Client: The target is a putative bacterial endonuclease: MFTVYVLHCPSYNKIYIGFTSDLESRLKSHNIFASKGWTIKFRPWVLIYTEEYTSKAEAMKREKNFKGAKGRAEIWNMIKLRKDN

The starting nanobody, numbered sequentially along the chain, is: QVQLQESGGGLVQAGGSLRLSCAASGRTDRIIYMGWFRQAPGKEREFVTAIMWLDGYANYADSVKGRFTISRDNAKNTAYLQMNSLKPEDTAVYYCAGGAYGNWRKAESYDYWGQGTQVTVSS

Modelled complex:
């Protein structure tokens, strides 16, 4: 099982799109345990959206699509809706 | 808020086809993705398919892959579910839903629901 996930950092208004076979472990890495990488600069991260796939290839394809202009626009619309509440 | 209205349900023989529609009205800017769920008597509501409103990317339950196709018409604020090669086990009330967060395969992530339309597939 592979999860495509979207994180939002409210403090710096950043988003991160990734995929993983172990979401719980990956989230702990982003928010707590990793000592390197871009995401540690913008902690804390909030998980706002997930999708599951049985195929790694499908998850990779979806992640790549989500990182494109239309996919990122959908994510920013999600964030806008959270603020308008 | 948002109103969702399904149409197109009915009685069809096994192997047949139906096309469901879900018309959205009101605050439709609150919907990021639309989905179809179904519930057979005595069973839990289950995910069928969903589509991202902006780019049209779609996801399907394994049980309907290759037989069902979701599409949308952004100008009409309408999603469609083309159901082909129908089987008696597809018999259920079909619900249209709209959501924005969480996980589009999970019913609890959907904020807006239609009233449902009955699909009955006879052998």
């Amino acid at each position: 099982m592979f999860t495509v996930y979207v994180l939002h950092c409210p403090s710096y208004n950043k988003i991160y799109i990734g995929f993983t076979s172990d979401l719980e472990s990956r989230l702990k890495s982003h928010n707590i345990f990793a000592s390197k990488g871009w995401t540690i600069k913008f902690r804390p991260w909030v998980l706002i959206y997930t999708e599951e796939y049985t195929s790694k290839a499908e998850a990779m394809k979806r992640e790549k699509n989500f990182k494109g202009a239309k996919g990122r626009a959908e994510i920013w619309n999600m964030i806008k809706l959270r603020k308008d509440n | 808020q948002v109103q969702l209205q399904e149409s197109g349900g009915g009685l069809v023989q096994a192997g047949g086809s139906l096309r469901l529609s879900c018309a959205a009205s009101g605050r439709t800017d609150r919907i990021i993705y639309m989905g179809w769920f179904r519930q057979a008597p005595g069973k839990e509501r289950e995910f069928v398919t969903a589509i991202m409103w902006l780019d049209g990317y779609a996801n399907y339950a394994d049980s309907v892959k290759g037989r069902f196709t979701i599409s949308r018409d952004n100008a009409k604020n309408t999603a469609y579910l083309q159901m082909n090669s129908l089987k008696p086990e597809d018999t259920a009330v079909y619900y249209c839903a709209g959501g924005a967060y969480g996980n589009w395969r999970k019913a609890e992530s959907y904020d807006y629901w239609g009233q449902g339309t009955q699909v009955t597939v006879s052998s």

Consultant: All structures and effects on binding here are computed predictions, not measurements.

Client: Take p.Asp55Arg, in the binder's CDR2. Asp55 rests against target Lys70, and its backbone hydrogen-bonds to target Glu74, a fellow acid. Is this variant predicted to bind worse than the start?

Consultant: Yes, worse, and it has no reliable pose. Arginine may escape repulsion from Glu74 only to meet the target's positive Lys70 and Arg62.

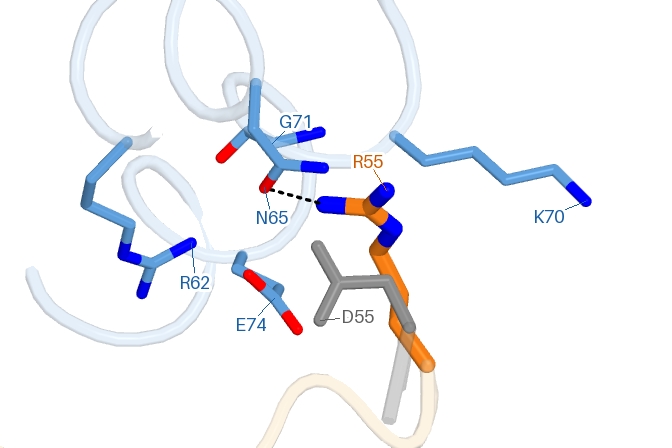
The p.Asp55Arg swap near target Arg62, Lys70 and Glu74, with the old side chain gray, the new one orange and target residues blue. Only one of the repeated predictions is pictured each time, with dashes for its possible hydrogen bonds; some don't hold up in repeat predictions, and the text doesn't count them.

Client: In p.Leu54Tyr + p.Tyr57Thr, the leucine lies against target Ala73 and Glu74, bonding to the latter through its backbone, and the tyrosine touches target Arg62. Keep or drop?

Consultant: Drop it; predicted binding suffers. The model cannot place it with confidence. Tyrosine might crowd the helix, or threonine might fall short of Arg62.

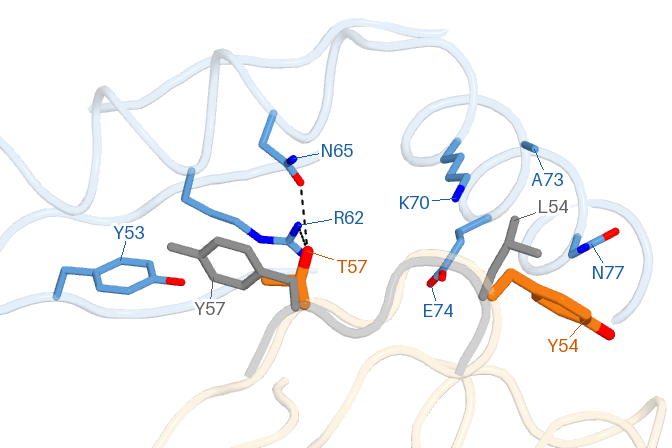
The p.Leu54Tyr + p.Tyr57Thr swaps near target Arg62, Ala73 and Glu74.

Client: Consider p.Tyr33Phe + p.Trp104Arg. Tyr33 in CDR1 contacts target Tyr49, and Trp104 in CDR3 contacts target Glu51. Is the nanobody a worse binder afterward?

Consultant: No, it is predicted to bind better and becomes the parent sequence. Phe33 retains Tyr49, while Arg104 forms a salt bridge with Glu51 despite the target's nearby Arg62. Binder Asp55 gains a bridge to Arg62 and binder Trp53 a backbone bond to Glu74, though Tyr101 and Asn103 in CDR3 shed some contacts. Charge pairing plausibly helps, but the swaps share the credit.

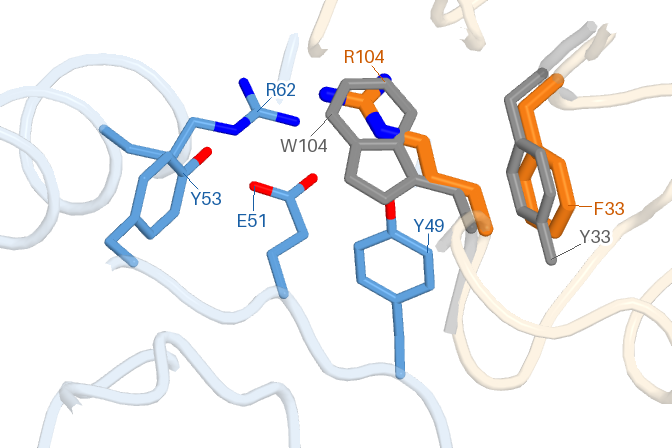
The p.Tyr33Phe + p.Trp104Arg swaps beside target Tyr49, Glu51 and Arg62.

Client: For p.Ile32Val + p.Asp55Glu, Ile32 sits against target Asn77, Met78 and Leu81, and Asp55 against target Arg62 and Lys70. Is modelled binding worse than for the parent sequence?

Consultant: No, it is equivalent, so neither swap is kept. The shorter valine touches target Glu74 and Met78. Glu55 preserves the salt bridge and adds a backbone bond to Glu74, while binder Leu54 loses Lys70. Both swaps may be neutral, or they may cancel.

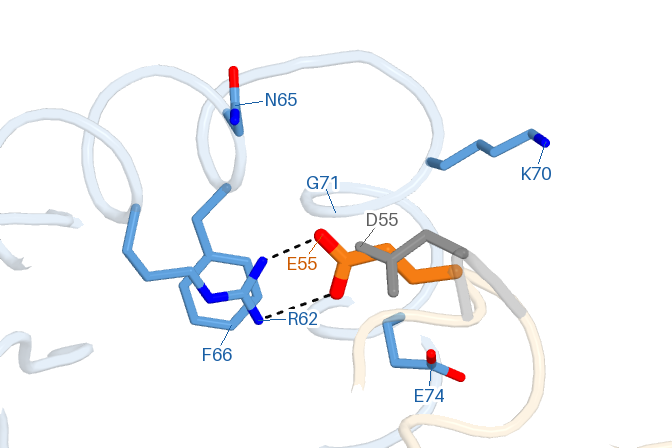
The p.Asp55Glu swap among target Arg62, Lys70 and Glu74.

Client: With p.Tyr101Met, the outgoing CDR3 tyrosine leans on target Arg82 and hydrogen-bonds to target Asn85. Would you keep it?

Consultant: Either way; predicted binding doesn't shift, and tyrosine stays. Methionine loses the hydrogen bond but lies against target Met78 and Arg82, suggesting that nonpolar bulk can serve here.

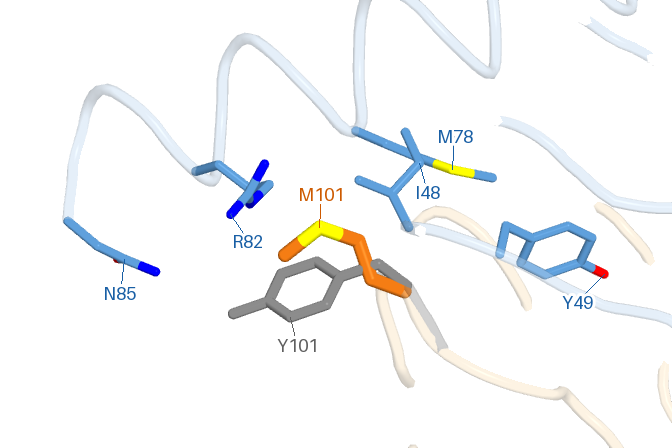
The p.Tyr101Met swap near target Met78, Arg82 and Asn85.

Client: Then p.Tyr57His. Binder Tyr57 now hydrogen-bonds to target Tyr53 as well as touching Arg62. Does the swap make a worse binder?

Consultant: No, it is predicted to bind far better, and the parent sequence adopts it. Histidine retains only Arg62, while binder Asn103 gains a bond to the backbone of target Thr50. A smaller polar ring may fit more easily, but the contacts don't explain so large a gain.

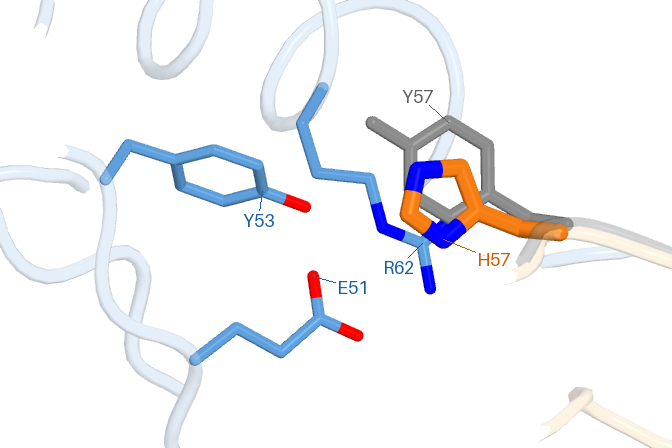
The p.Tyr57His swap beside target Tyr53 and Arg62.

Client: What about p.Arg104Tyr? The arginine bridges to target Glu51, and both touches and hydrogen-bonds to target Tyr49. Is the variant expected to bind worse?

Consultant: Yes, far worse. Tyrosine merely rests on Glu51. With nothing else swapped, this suggests that arginine's charge and hydrogen bonding outweigh any repulsion from target Arg62.

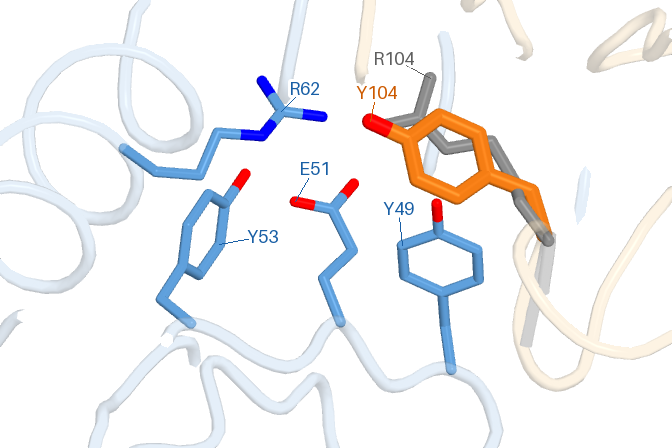
The p.Arg104Tyr swap near target Tyr49, Glu51 and Arg62.

Client: And p.His57Trp + p.Arg104Tyr, replacing the ring against target Arg62 along with that same arginine? Keep or drop?

Consultant: Drop it; predicted binding suffers badly. Trp57 bonds to target Tyr53 and spreads over Lys61, Arg62 and Asn65. Tyr104 touches target Tyr49 and Glu51, and binder Asn103 loses its bond to the Thr50 backbone. Tryptophan's extra contacts apparently cannot replace the salt bridge.

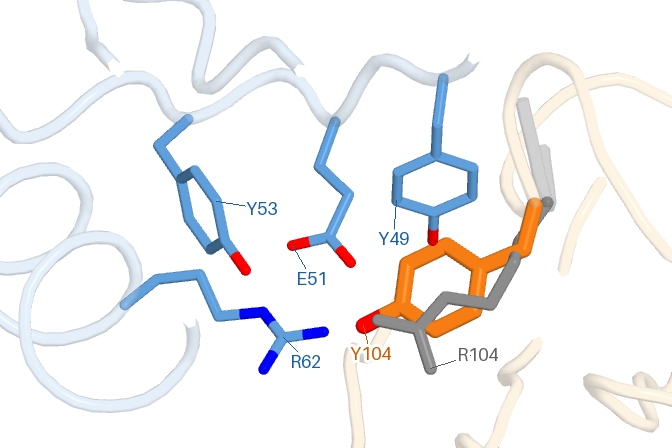
The p.Arg104Tyr swap beside target Tyr49 and Glu51.

Client: In p.His57Phe + p.Gly102Asp, His57 touches target Arg62, while Gly102 in CDR3 pairs backbone to backbone with the target's strand at Ile48 and Thr50. Is this a worse binder?

Consultant: Yes, the prediction is worse. Phe57 touches target Arg62 and Asn65, and Asp102 keeps the pairing and bridges to target Arg82. Yet in CDR2, Met52 loses target Tyr49, Trp53 its bond to Glu74, and Leu54 Ala73. New contacts may come at that loop's expense, through either swap.

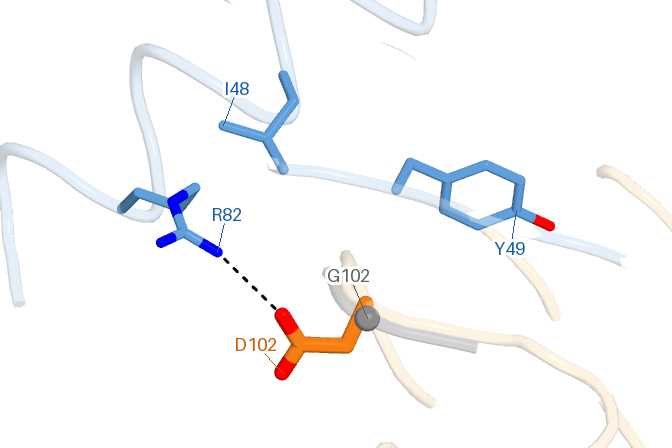
The p.Gly102Asp swap near target Ile48, Tyr49 and Arg82.

Client: Take p.Trp53Arg + p.Asp55Glu. Both old residues bond to target Glu74 through their backbones, and Asp55 also meets target Arg62 and Lys70. Is predicted binding worse?

Consultant: No, it is better, and both swaps join the parent sequence. Arg53 only grazes Glu74. Glu55 keeps aspartate's contacts and extends to target Phe66 and Gly71. Binder Tyr101 gains a bond to the target's Met78 backbone, while Asn103 loses its bond to the Thr50 backbone. Longer reach and a positive charge near Glu74 could both help; glutamate brought no net gain alongside Val32, so it cannot take sole credit.

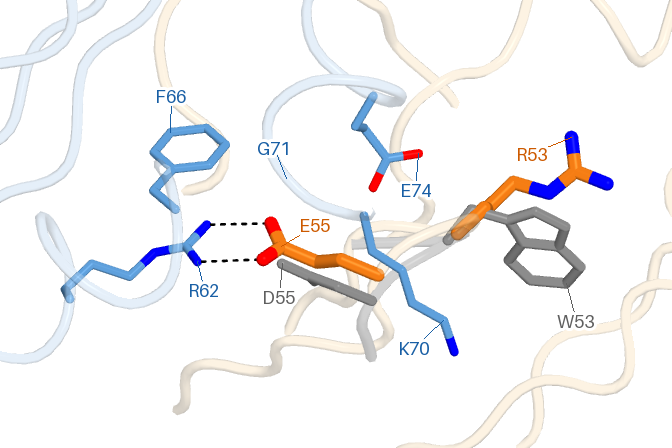
The p.Trp53Arg + p.Asp55Glu swaps among target Arg62, Phe66, Lys70, Gly71 and Glu74.

Client: In CDR1, p.Asp29Phe replaces a residue that just brushes target Leu81. Would you keep it?

Consultant: Either way; modelled binding doesn't move, so aspartate stays. Phenylalanine settles against Leu81, and binder Asn103 regains its bond to the Thr50 backbone. This position is probably too peripheral to matter much.

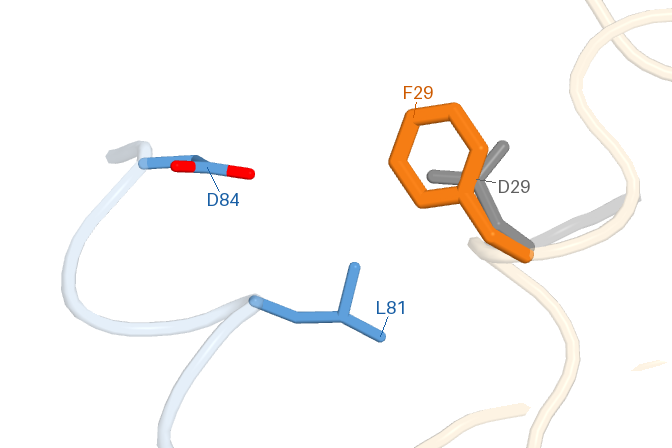
The p.Asp29Phe swap near target Leu81 and Asp84.

Client: With p.Gly102Arg + p.Arg104Ala, we replace the strand-pairing glycine and the arginine holding target Tyr49 and Glu51. Does that make a worse binder?

Consultant: Yes, it is predicted to bind worse. Arg102 maintains the pairing but forms no salt bridge, and Ala104 only touches Tyr49. Binder His57 gains a bond to target Tyr53, but Tyr101 loses its hydrogen bonds and Glu55 loses target Phe66. Moving the charge along the loop seems not to replace the Glu51 bridge.

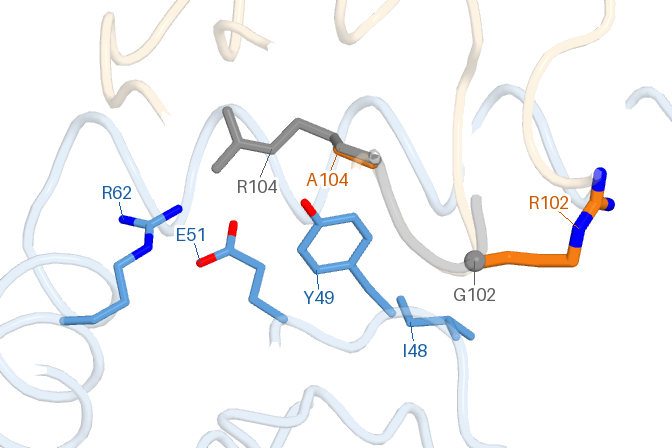
The p.Gly102Arg + p.Arg104Ala swaps near target Ile48, Tyr49 and Glu51.

Client: For p.Gly102Pro + p.Asn103Asp, the glycine pairs with target Ile48 and Thr50, and the asparagine hydrogen-bonds to target Thr50 and Glu52. Is the variant expected to bind worse?

Consultant: Yes, far worse, with no trustworthy pose. Proline lacks the backbone NH used in strand pairing, and aspartate would bring a negative charge up to Glu52. Either could be responsible.

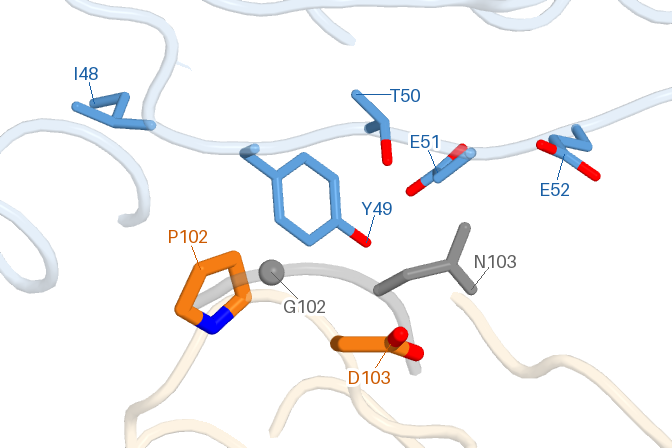
The p.Gly102Pro + p.Asn103Asp swaps along target Ile48, Thr50 and Glu52.

Client: Consider p.Tyr101Glu + p.Gly102Val. Tyr101 lies against target Met78 and Arg82 and bonds to both backbones, while Gly102 pairs with the strand. Keep or drop?

Consultant: Drop it; predicted binding falls sharply. Glu101 bridges to Arg82 but abandons Met78 and both backbone bonds. Val102 still pairs, but binder Glu55 loses target Phe66 and Arg104 no longer rests on Tyr49. Charge may suit 101 less than nonpolar bulk does, or branched valine may strain the loop.

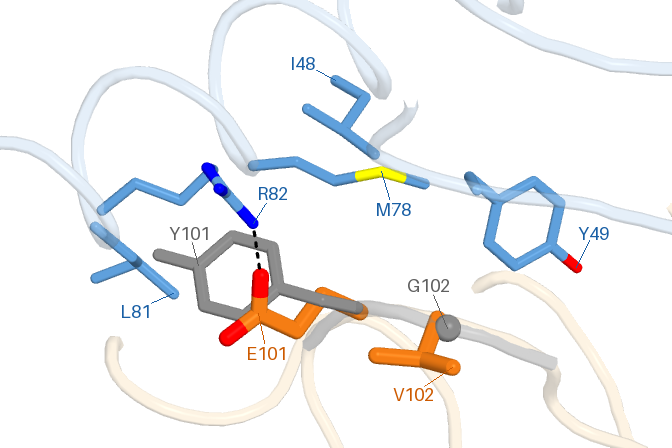
The p.Tyr101Glu + p.Gly102Val swaps near target Ile48, Met78 and Arg82.

Client: How about p.Arg53Lys, where the arginine scarcely reaches target Glu74? Is that a worse binder?

Consultant: No, it is predicted to bind about the same, and arginine remains. Lysine makes equally faint contact, and binder Tyr101 loses its bond to the Met78 backbone. Either positive side chain seems adequate.

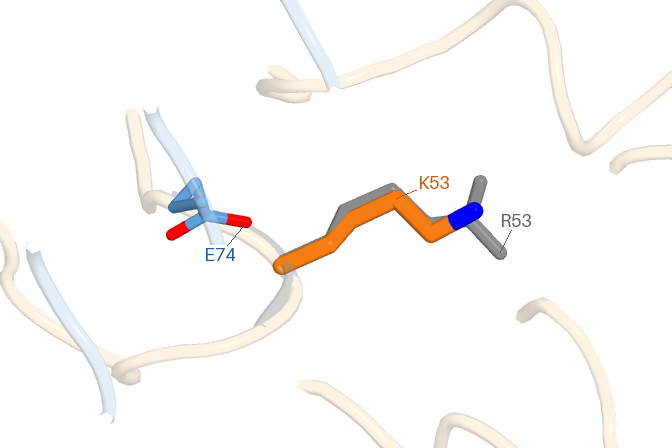
The p.Arg53Lys swap beside target Glu74.

Client: In p.Glu55Tyr + p.Tyr101Pro, Glu55 bridges to target Arg62 and contacts Phe66, Lys70, Gly71 and Glu74, while Tyr101 holds target Met78 and Arg82. Is modelled binding worse?

Consultant: Yes, far worse, and no dependable pose emerges. Tyrosine cannot make the salt bridge, and proline may distort CDR3 beside the strand pairing, so both swaps are suspect.

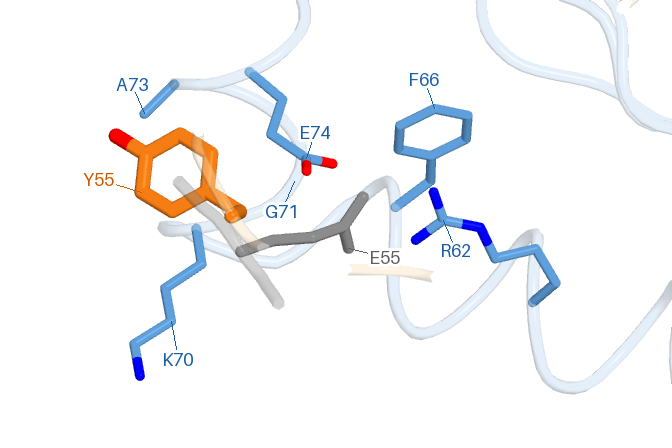
The p.Glu55Tyr swap among target Arg62, Phe66, Lys70 and Glu74.

Client: Which design comes out best?

Consultant: The one carrying p.Tyr33Phe + p.Trp53Arg + p.Asp55Glu + p.Tyr57His + p.Trp104Arg, with a confidently modelled interface and far better predicted binding than the start: QVQLQESGGGLVQAGGSLRLSCAASGRTDRIIFMGWFRQAPGKEREFVTAIMRLEGHANYADSVKGRFTISRDNAKNTAYLQMNSLKPEDTAVYYCAGGAYGNRRKAESYDYWGQGTQVTVSS

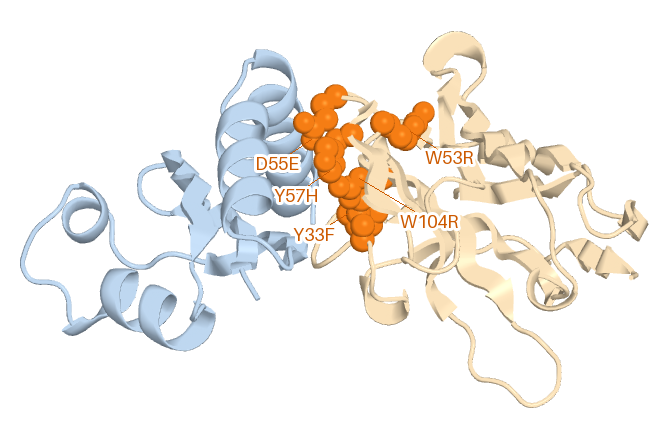
The whole final complex, with the target pale blue, the binder pale orange and side chains that differ from the start as orange spheres.

Client: So what does this target want from a binder?

Consultant: The predictions favor a CDR3 that follows the target's strand, with Gly102 pairing to Ile48 and Thr50, neutral Asn103 bonding to Thr50 and Glu52, and Arg104 holding Tyr49 and Glu51. Binder position 101 suits tyrosine or methionine against target Met78 and Arg82.

In CDR2, they favor an acid at 55 facing target Arg62, histidine at 57, and arginine or lysine at 53, though the charge there is not isolated as a cause. Nonpolar binder residues complete the interface: Ile32 and Leu54 on the helix around target Glu74, and Phe33 and Met52 on target Tyr49.

They disfavor arginine at binder position 55 and giving up Arg104. Replacing Gly102, putting proline in CDR3 or placing larger rings at 54, 55 or 57 also looks risky, although those swaps appear only in pairs. Extra contacts alone, even salt bridges, do not assure better predicted binding.